The site on this hemerythrin-like domain-containing protein from Ancylomarina poses a problem of mixed chemistry. Its largely helical surface sets leucine, isoleucine and phenylalanine among acidic and basic side chains, so a partner has to cover greasy groups while accommodating the charges beside them.

Target sequence: MEFSYQAPEKKVETIETYKSWDLDKLMAYIEKQYHQKIKTDINELIPPIDKVVRVHGESHPHLPAVRNLFLQLVAELNEHIKKEETIFNLIDDIKVDDNILNFELSSLAGNHLAFESVFENISELTNQFTAPEGACRTYKLVYDLLRTFNEKLNHYRELEHDVLFEKIKK

Starting binder, a 70-residue minibinder: SEEVPSLLRQILRVAQRIAKRMQAQGATDAEVGRFLDGVLEVIGEARKSPTPADDARRLLRALRAQEAAM

Predicted complex (target, then binder):
């Protein structure tokens, strides 16, 4: 049995490359390659999610729950991005006292744990993003898009935990 | 020209003192974090405002009053 192949993310950089960047370059990269693209991915996901819930939600009662979890995640992601971009704009001022920096970095890290937890629930409800036999194209598309979005969030978390937060602390 | 950055630094210094006093008075890390998040949110809104200096002064006055009441 073959697992679904997911194309590698379009990051042309390794972790060591990210570590070599100064903080300003890394922050601009995160805004362009994650914040902006996450907003685009959300806009791509909402219409087909709404459609599968409308068409299949009665016979597949987990689909309304998946939609609710995804919308919760969207709200939390929007708040996370807004806060992170505010911190990016004020980074030199915030680093004046490590106390504020420590609390804000903990908050950002905690958001990533919440995203992970929400997607663990979505993964359970969707049987690890496995559409039922005979599912229509839109049903399969929603599951493929959700899986890919989760992988992007995992890479986003790793970049921030392993590189960004370490650079901010210096 | 440098009024807004100077006000923002003062805001952050007062917020840091308030956070430290909250901790000394037994506030949880979650309570302190929510306070600091609120301050950063208002700073972000002030920077985008048509009157950023006035908005920053308003926040600074509110924080100084809060500190004085502690």
């Amino acid at each position: 049995m073959e697992f679904s192949y997911q194309a590698p993310e379009k990051k042309v950089e390794t972790i060591e490359t990210y570590k070599s960047w100064d903080l300003d370059k890394l922050m601009a990269y995160i805004e362009k390659q994650y914040h902006q693209k996450i907003k685009t991915d959300i806009n791509e996901l909402i219409p087909p999610i709404d459609k599968v819930v409308r068409v299949h939600g009665e016979s597949h009662p987990h689909l309304p729950a998946v939609r609710n979890l995804f919308l919760q995640l969207v709200a939390e992601l929007n708040e996370h991005i807004k806060k992170e971009e505010t911190i990016f704009n004020l980074i030199d001022d915030i680093k004046v006292d490590d106390n504020i920096l420590n609390f804000e970095l903990s908050s950002l890290a905690g958001n990533h744990l919440a995203f992970e937890s929400v997607f663990e629930n979505i993964s359970e409800l969707t049987n690890q993003f496995t559409a039922p036999e005979g599912a229509c194209r839109t049903y399969k598309l929603v599951y493929d898009l959700l899986r890919t979005f989760n992988e992007k969030l995992n890479h986003y978390r790793e970049l921030e935990h392993d590189v960004l937060f370490e650079k901010i602390k210096k | 020209s440098e009024e807004v950055p100077s006000l923002l630094r003062q805001i952050l210094r007062v917020a840091q003192r308030i956070a430290k006093r909250m901790q000394a008075q037994g506030a949880t890390d979650a309570e302190v974090g929510r306070f600091l998040d609120g301050v950063l949110e208002v700073i972000g809104e002030a920077r985008k405002s048509p009157t950023p200096a006035d908005d920053a002064r308003r926040l600074l006055r509110a924080l100084r009053a809060q500190e004085a009441a502690m």

All structures and binding effects here are model predictions, and experiments might show something different. Each design makes substitutions in the parent, the best binder so far, and is compared with it.

## Design 1: positions 12 and 47

The substitutions are Leu12 to Thr and Arg47 to Val. In the parent, Leu12 on the binder's first helix lies against target Asp93 and Ile100, while Arg47 on the second helix touches target Leu90. Carrying both, the binder is predicted to bind worse than the parent, and they are dropped.

No reliable bound arrangement emerges. Both new side chains are shorter and β-branched, which may cost reach and helix stability, but their effects cannot be separated.

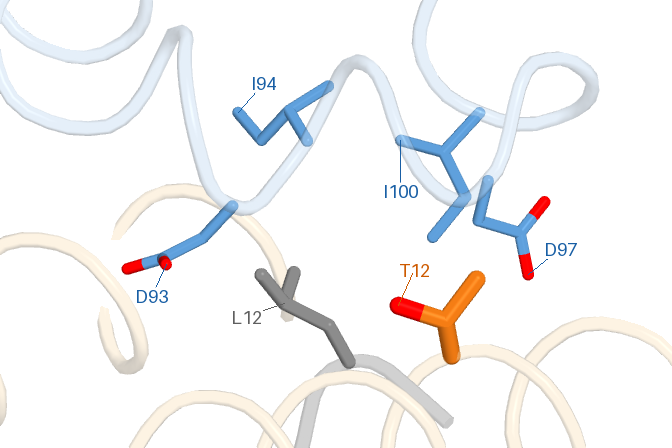
Leu12 to Thr near target Asp93, Ile94, Asp97 and Ile100, with the old side chain in gray, the new one in orange and target residues in blue. Only one of the repeated predictions is pictured each time, with dashes for its possible hydrogen bonds; the text goes by what most predictions agree on, which may be fewer bonds.

## Design 2: position 40

Leu40 to His changes a second-helix residue that rests against target Glu104. This variant is probably a looser binder than the parent, which stays.

The complex cannot be placed with confidence. A flat, polar imidazole is plausibly a poor replacement for leucine in a spot that calls for nonpolar packing.

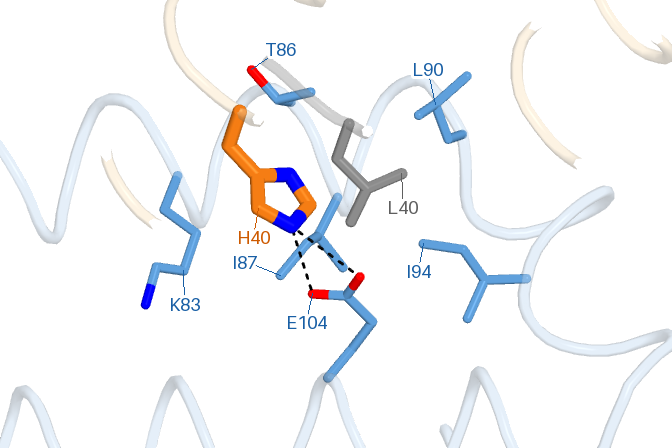
Leu40 to His, with target Lys83, Thr86, Ile87, Leu90, Ile94 and Glu104.

## Design 3: position 19

Ala19 to Met lengthens a first-helix side chain that has no consistent contact with the target. With this substitution, the binder likely ranks above the parent, and Met19 is carried forward.

The methionine reaches target Asn99 and Phe103. Its flexible, nonpolar chain suits an aromatic face and probably fills space that alanine leaves empty.

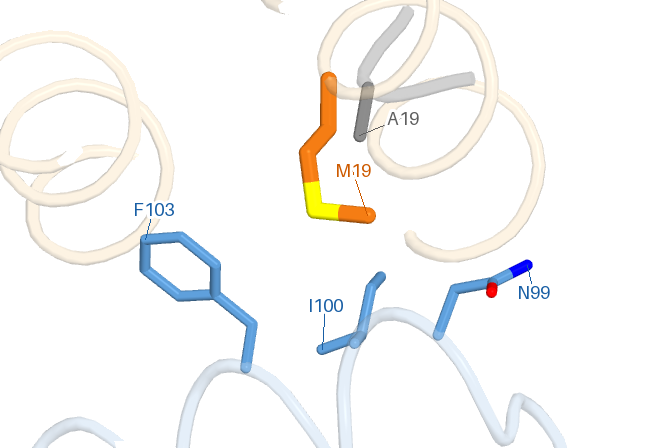
Ala19 to Met, with target Asn99, Ile100 and Phe103.

## Design 4: positions 16, 29 and 47

This design combines Gln16 to Asn, Asp29 to Asn and Arg47 to Tyr. Gln16 lies against target Asp97, Asn99 and Ile100, and Asp29 grazes target Phe103. Arg47 touches target Leu90 and forms a salt bridge with Asp93. In the prediction, the variant seems to bind about as strongly as the parent, so none of the three is kept.

Asn16 hydrogen-bonds to target Asp97 and Asn99, Asn29 remains marginal, and Tyr47 keeps the Leu90 contact without the salt bridge. Gains and losses may cancel, or each may be small.

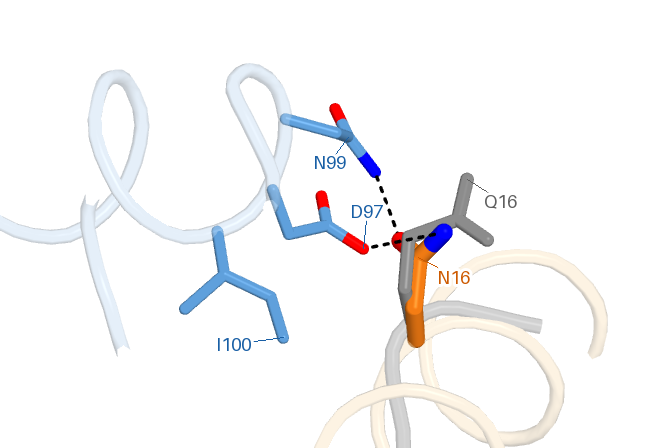
Gln16 to Asn, with target Asp97, Asn99 and Ile100.

## Design 5: positions 16 and 19

Gln16 to Glu comes with Met19 to Val. The glutamine contacts target Asp97, Asn99 and Ile100, and the methionine covers Asn99 and Phe103. Modeled together, the substitutions appear to impair binding, and the parent stands.

Glu16 puts a negative charge beside target Asp97, while Val19 loses Phe103 and only brushes Asn99. Repulsion, lost packing or both could be responsible.

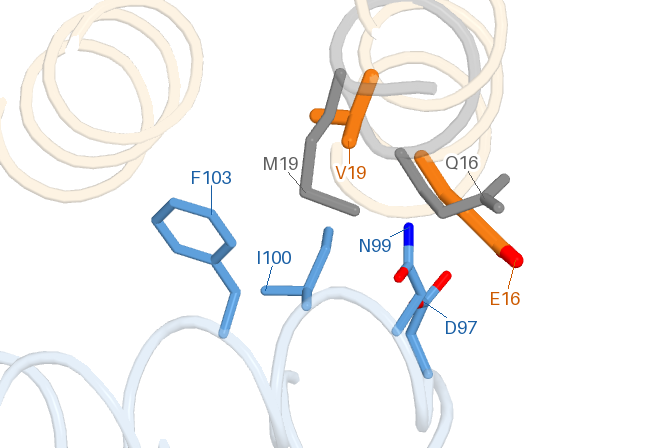
Gln16 to Glu and Met19 to Val, with target Asp97, Asn99, Ile100 and Phe103.

## Design 6: positions 5 and 20

Pro5 to Lys and Lys20 to Leu both alter the first helix. Pro5 makes no lasting target contact, and Lys20 touches target Asn99. The pair produces much tighter predicted binding, and this design becomes the parent.

Lys5 settles against target Asp93 and Ile94, and Leu20 retains the Asn99 contact. Binder Arg9 also gains target Ile94, and Gln16 gains a hydrogen bond to Asn99, although the Leu12 contact with Asp93 and the Arg47 contact with Leu90 disappear. Lysine offers a hydrocarbon stem and a positive tip, a reasonable match for isoleucine beside aspartate, but neither substitution can be credited alone.

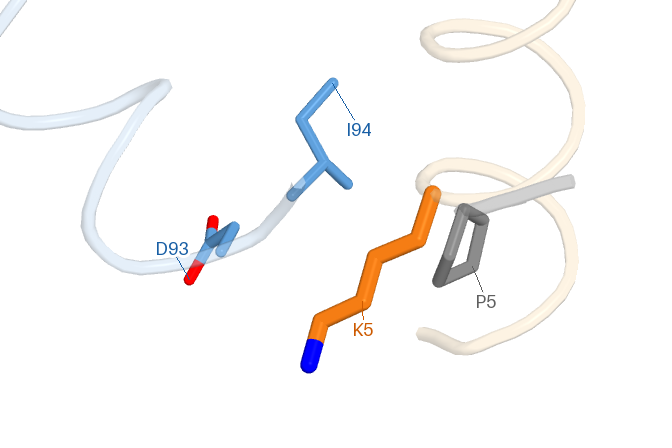
Pro5 to Lys, with target Asp93 and Ile94.

## Design 7: position 29

Asp29 to Leu replaces a second-helix residue now in contact with target Phe103. Carrying leucine, the binder is expected to bind worse than the parent, so Asp29 stays.

Leu29 only skims the ring, and binder Arg47 loses a hydrogen bond to the backbone of target Asn89. Aspartate may help stabilize the start of its helix, though the contacts give no clear explanation.

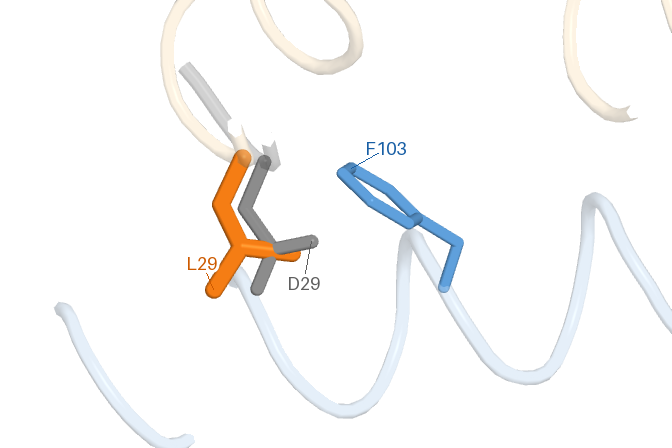
Asp29 to Leu, with target Phe103.

## Design 8: positions 8, 19 and 40

The substitutions are Leu8 to Ile, Met19 to Pro and Leu40 to Met. Leu8 lightly touches target Leu90 and Ile94, Met19 covers Asn99, Ile100 and Phe103, and Leu40 meets Thr86 and Glu104. The result is probably far looser binding than the parent's, and all three are discarded.

The model finds no trustworthy docking. Proline is a natural suspect, since it breaks backbone hydrogen bonding within a helix, but the other two substitutions may contribute.

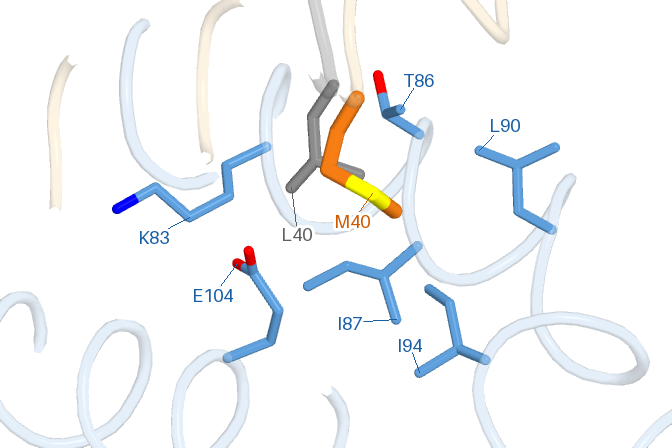
Leu40 to Met, with target Lys83, Thr86, Ile87, Leu90, Ile94 and Glu104.

## Design 9: position 36

Leu36 to Asn changes a second-helix residue lying against target Phe103 and Glu104. With asparagine, the binder likely ranks far below the parent, and the substitution is not kept.

Asn36 still touches Phe103 and hydrogen-bonds to Glu104, but the binder shifts, and its Lys5 and Arg9 lose target Ile94. The hydrogen bond apparently cannot replace leucine's nonpolar bulk.

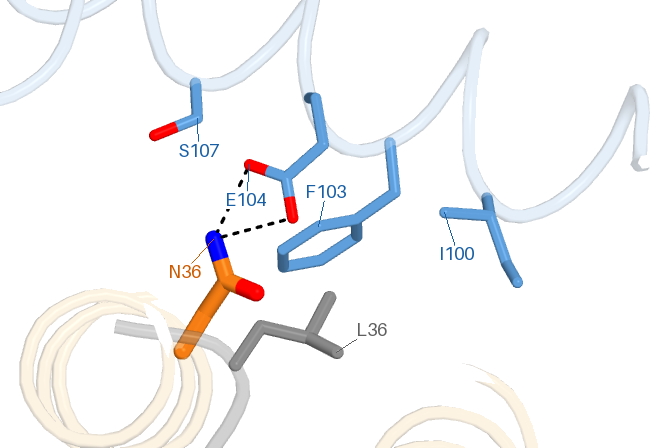
Leu36 to Asn, with target Ile100, Phe103, Glu104 and Ser107.

## Design 10: position 36

Leu36 to His places a ring where leucine contacts target Phe103 and Glu104. This variant seems, by prediction, to bind much less strongly than the parent, so Leu36 remains.

His36 keeps both neighbors, adds target Lys83 and hydrogen-bonds to Glu104. Binder Arg9 and Arg13 form salt bridges with target Asp93 and Asp97, yet Lys5 and Arg9 again lose Ile94. Extra polar contacts seem poor compensation for disturbed packing.

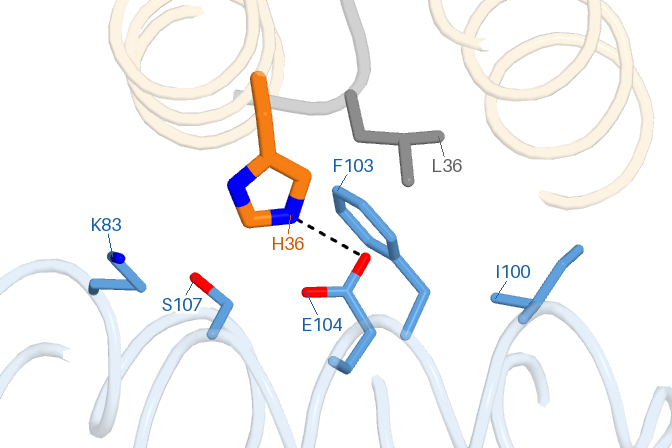
Leu36 to His, with target Lys83, Ile100, Phe103, Glu104 and Ser107.

## Design 11: positions 36 and 37

Leu36 to Met is paired with Asp37 to Ser. Leu36 meets target Phe103 and Glu104, while Asp37 forms a salt bridge with target Lys83 and sits near the like-charged Glu104. As modeled, the pair appears to impair binding severely, and the parent is retained.

Met36 contacts Ile100 in place of its former partners, and Ser37 offers Lys83 only a hydrogen bond. Binder Gln16 and Leu20 also lose target Asn99. Leucine's shape may matter as well as its greasiness, although the missing salt bridge confounds that reading.

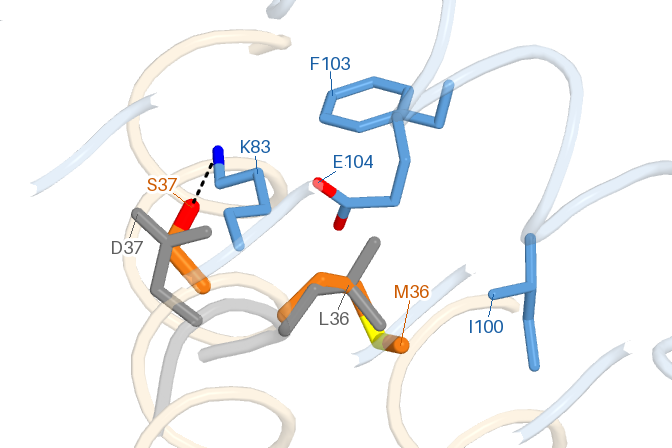
Leu36 to Met and Asp37 to Ser, with target Lys83, Ile100, Phe103 and Glu104.

## Design 12: positions 40 and 47

This design makes Leu40 to Ala and Arg47 to Leu. Leu40 touches target Thr86 and Glu104. Arg47 lies against target Asn89, hydrogen-bonds to its backbone and forms a salt bridge with Asp93. The substitutions produce far weaker predicted binding and are dropped.

No dependable complex is obtained. Alanine could leave a cavity, and leucine cannot make arginine's polar bonds, so either may be at fault.

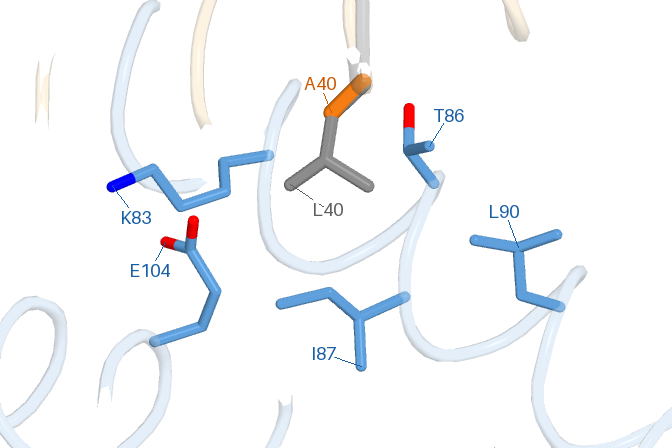
Leu40 to Ala, with the variant laid onto the parent's pose beside target Lys83, Thr86, Ile87, Leu90 and Glu104.

## Design 13: position 9

Arg9 to Met removes the charge from a first-helix residue resting on target Ile94. Carrying methionine, the binder is predicted to bind like the parent, which keeps its place.

Met9 preserves the Ile94 contact, suggesting that arginine's positive tip adds little here.

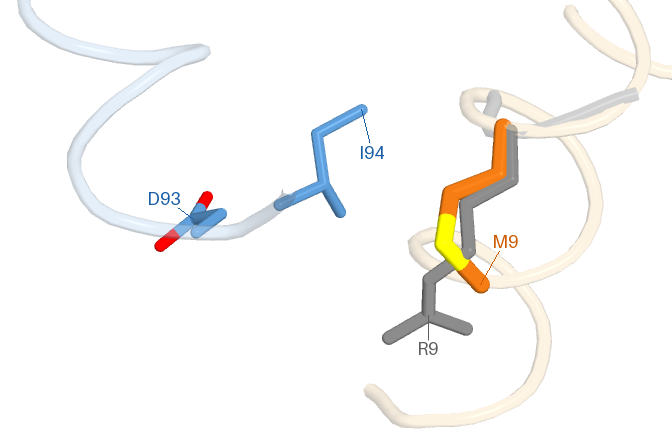
Arg9 to Met, with target Asp93 and Ile94.

## Design 14: position 47

Arg47 to Tyr now appears alone. The arginine contacts target Asn89, hydrogen-bonds to its backbone and pairs with the charge of Asp93. This variant is probably a tighter binder than the parent, and Tyr47 is carried forward.

Tyrosine keeps both Asn89 interactions, hydrogen-bonds to Asp93 and adds target Leu90. Binder Leu8 also gains Leu90, and Ile43 gains Thr86. The ring plausibly adds nonpolar coverage while preserving polar bonding. Design 4 shows no net gain with this substitution, but its parent and accompanying changes differ.

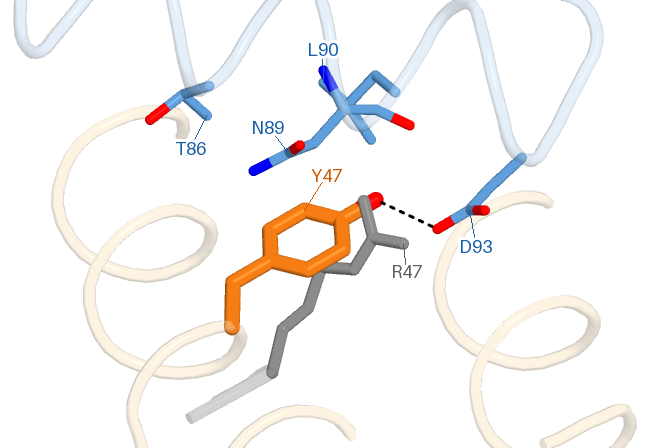
Arg47 to Tyr, with target Thr86, Asn89, Leu90 and Asp93.

## Design 15: position 41

Glu41 to Asp shortens a second-helix acid that forms a salt bridge with target Lys82 and lies near Glu79. With aspartate, the binder likely ranks alongside the parent, and Glu41 stays.

Both the attraction and the nearby like charge persist, so either length seems to serve.

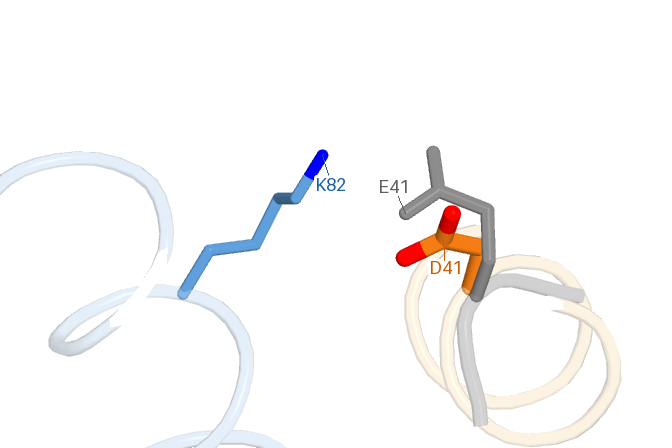
Glu41 to Asp, with target Lys82.

## Design 16: positions 9, 16 and 28

The substitutions are Arg9 to Thr, Gln16 to Ser and Thr28 to Ser. Arg9 touches target Ile94, Gln16 hydrogen-bonds to Asp97 and contacts Ile100, and Thr28 sits in a loop without steady target contact. The variant seems, in the model, to bind more strongly than the parent, and all three are kept.

Ser16 hydrogen-bonds to both Asp97 and Asn99, Thr9 only grazes Ile94, and Ser28 stays uninvolved. Binder Leu8 gains target Ile94 and Leu36 gains Ile100, while Leu12 loses Ile94 and Val96. Smaller side chains may let the helices settle more favorably, but no substitution is isolated.

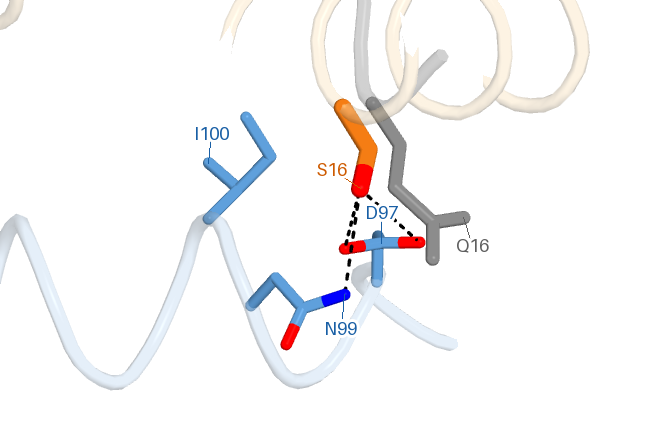
Gln16 to Ser, with target Asp97, Asn99 and Ile100.

## What this target wants from a binder

Design 16 is the best overall, with a confidently modeled interface and far better predicted binding than the start. It carries Lys5, Thr9, Ser16, Met19, Leu20, Ser28 and Tyr47.

Final sequence: SEEVKSLLTQILRVASRIMLRMQAQGASDAEVGRFLDGVLEVIGEAYKSPTPADDARRLLRALRAQEAAM

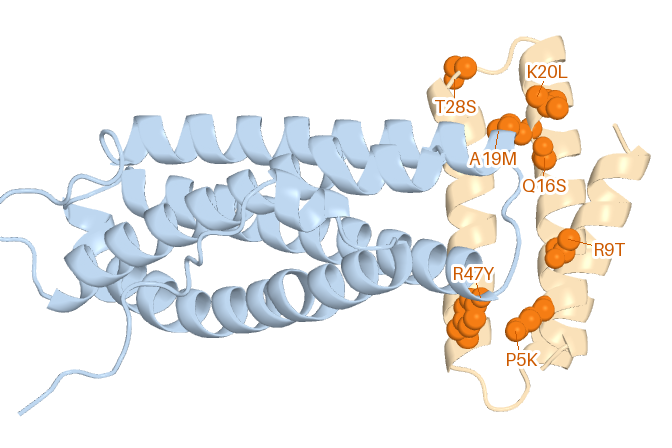
The final complex, with the target in pale blue, the binder in pale orange and side chains that differ from the start as orange spheres.

The predictions favor a nonpolar center. Binder Met19, Val32 and Leu36 gather around target Phe103, Leu40 reaches Lys83, Ile87 and Glu104, and Leu8, Leu12 and Ile43 cover Leu90. Single substitutions support a long, nonpolar side chain at 19 and leucine at 36 and 40.

Around that center, they favor side chains matched to polar neighbors. Binder Tyr47 joins a ring for target Leu90 with hydrogen bonds to Asn89 and Asp93, and acids at 37 and 41 face target Lys83 and Lys82. Lysine at 5 beside target Asp93 and Ile94, leucine at 20 beside Asn99, and a small, neutral hydrogen bonder at 16 are favored too, though only as parts of combinations. Position 9 looks tolerant.

The predictions argue against polar replacements at 36 or 40, even when they add hydrogen bonds, and against leucine at 29. With less certainty, they also disfavor an acid at 16 beside target Asp97, valine or proline at 19, and shorter aliphatic side chains at 47.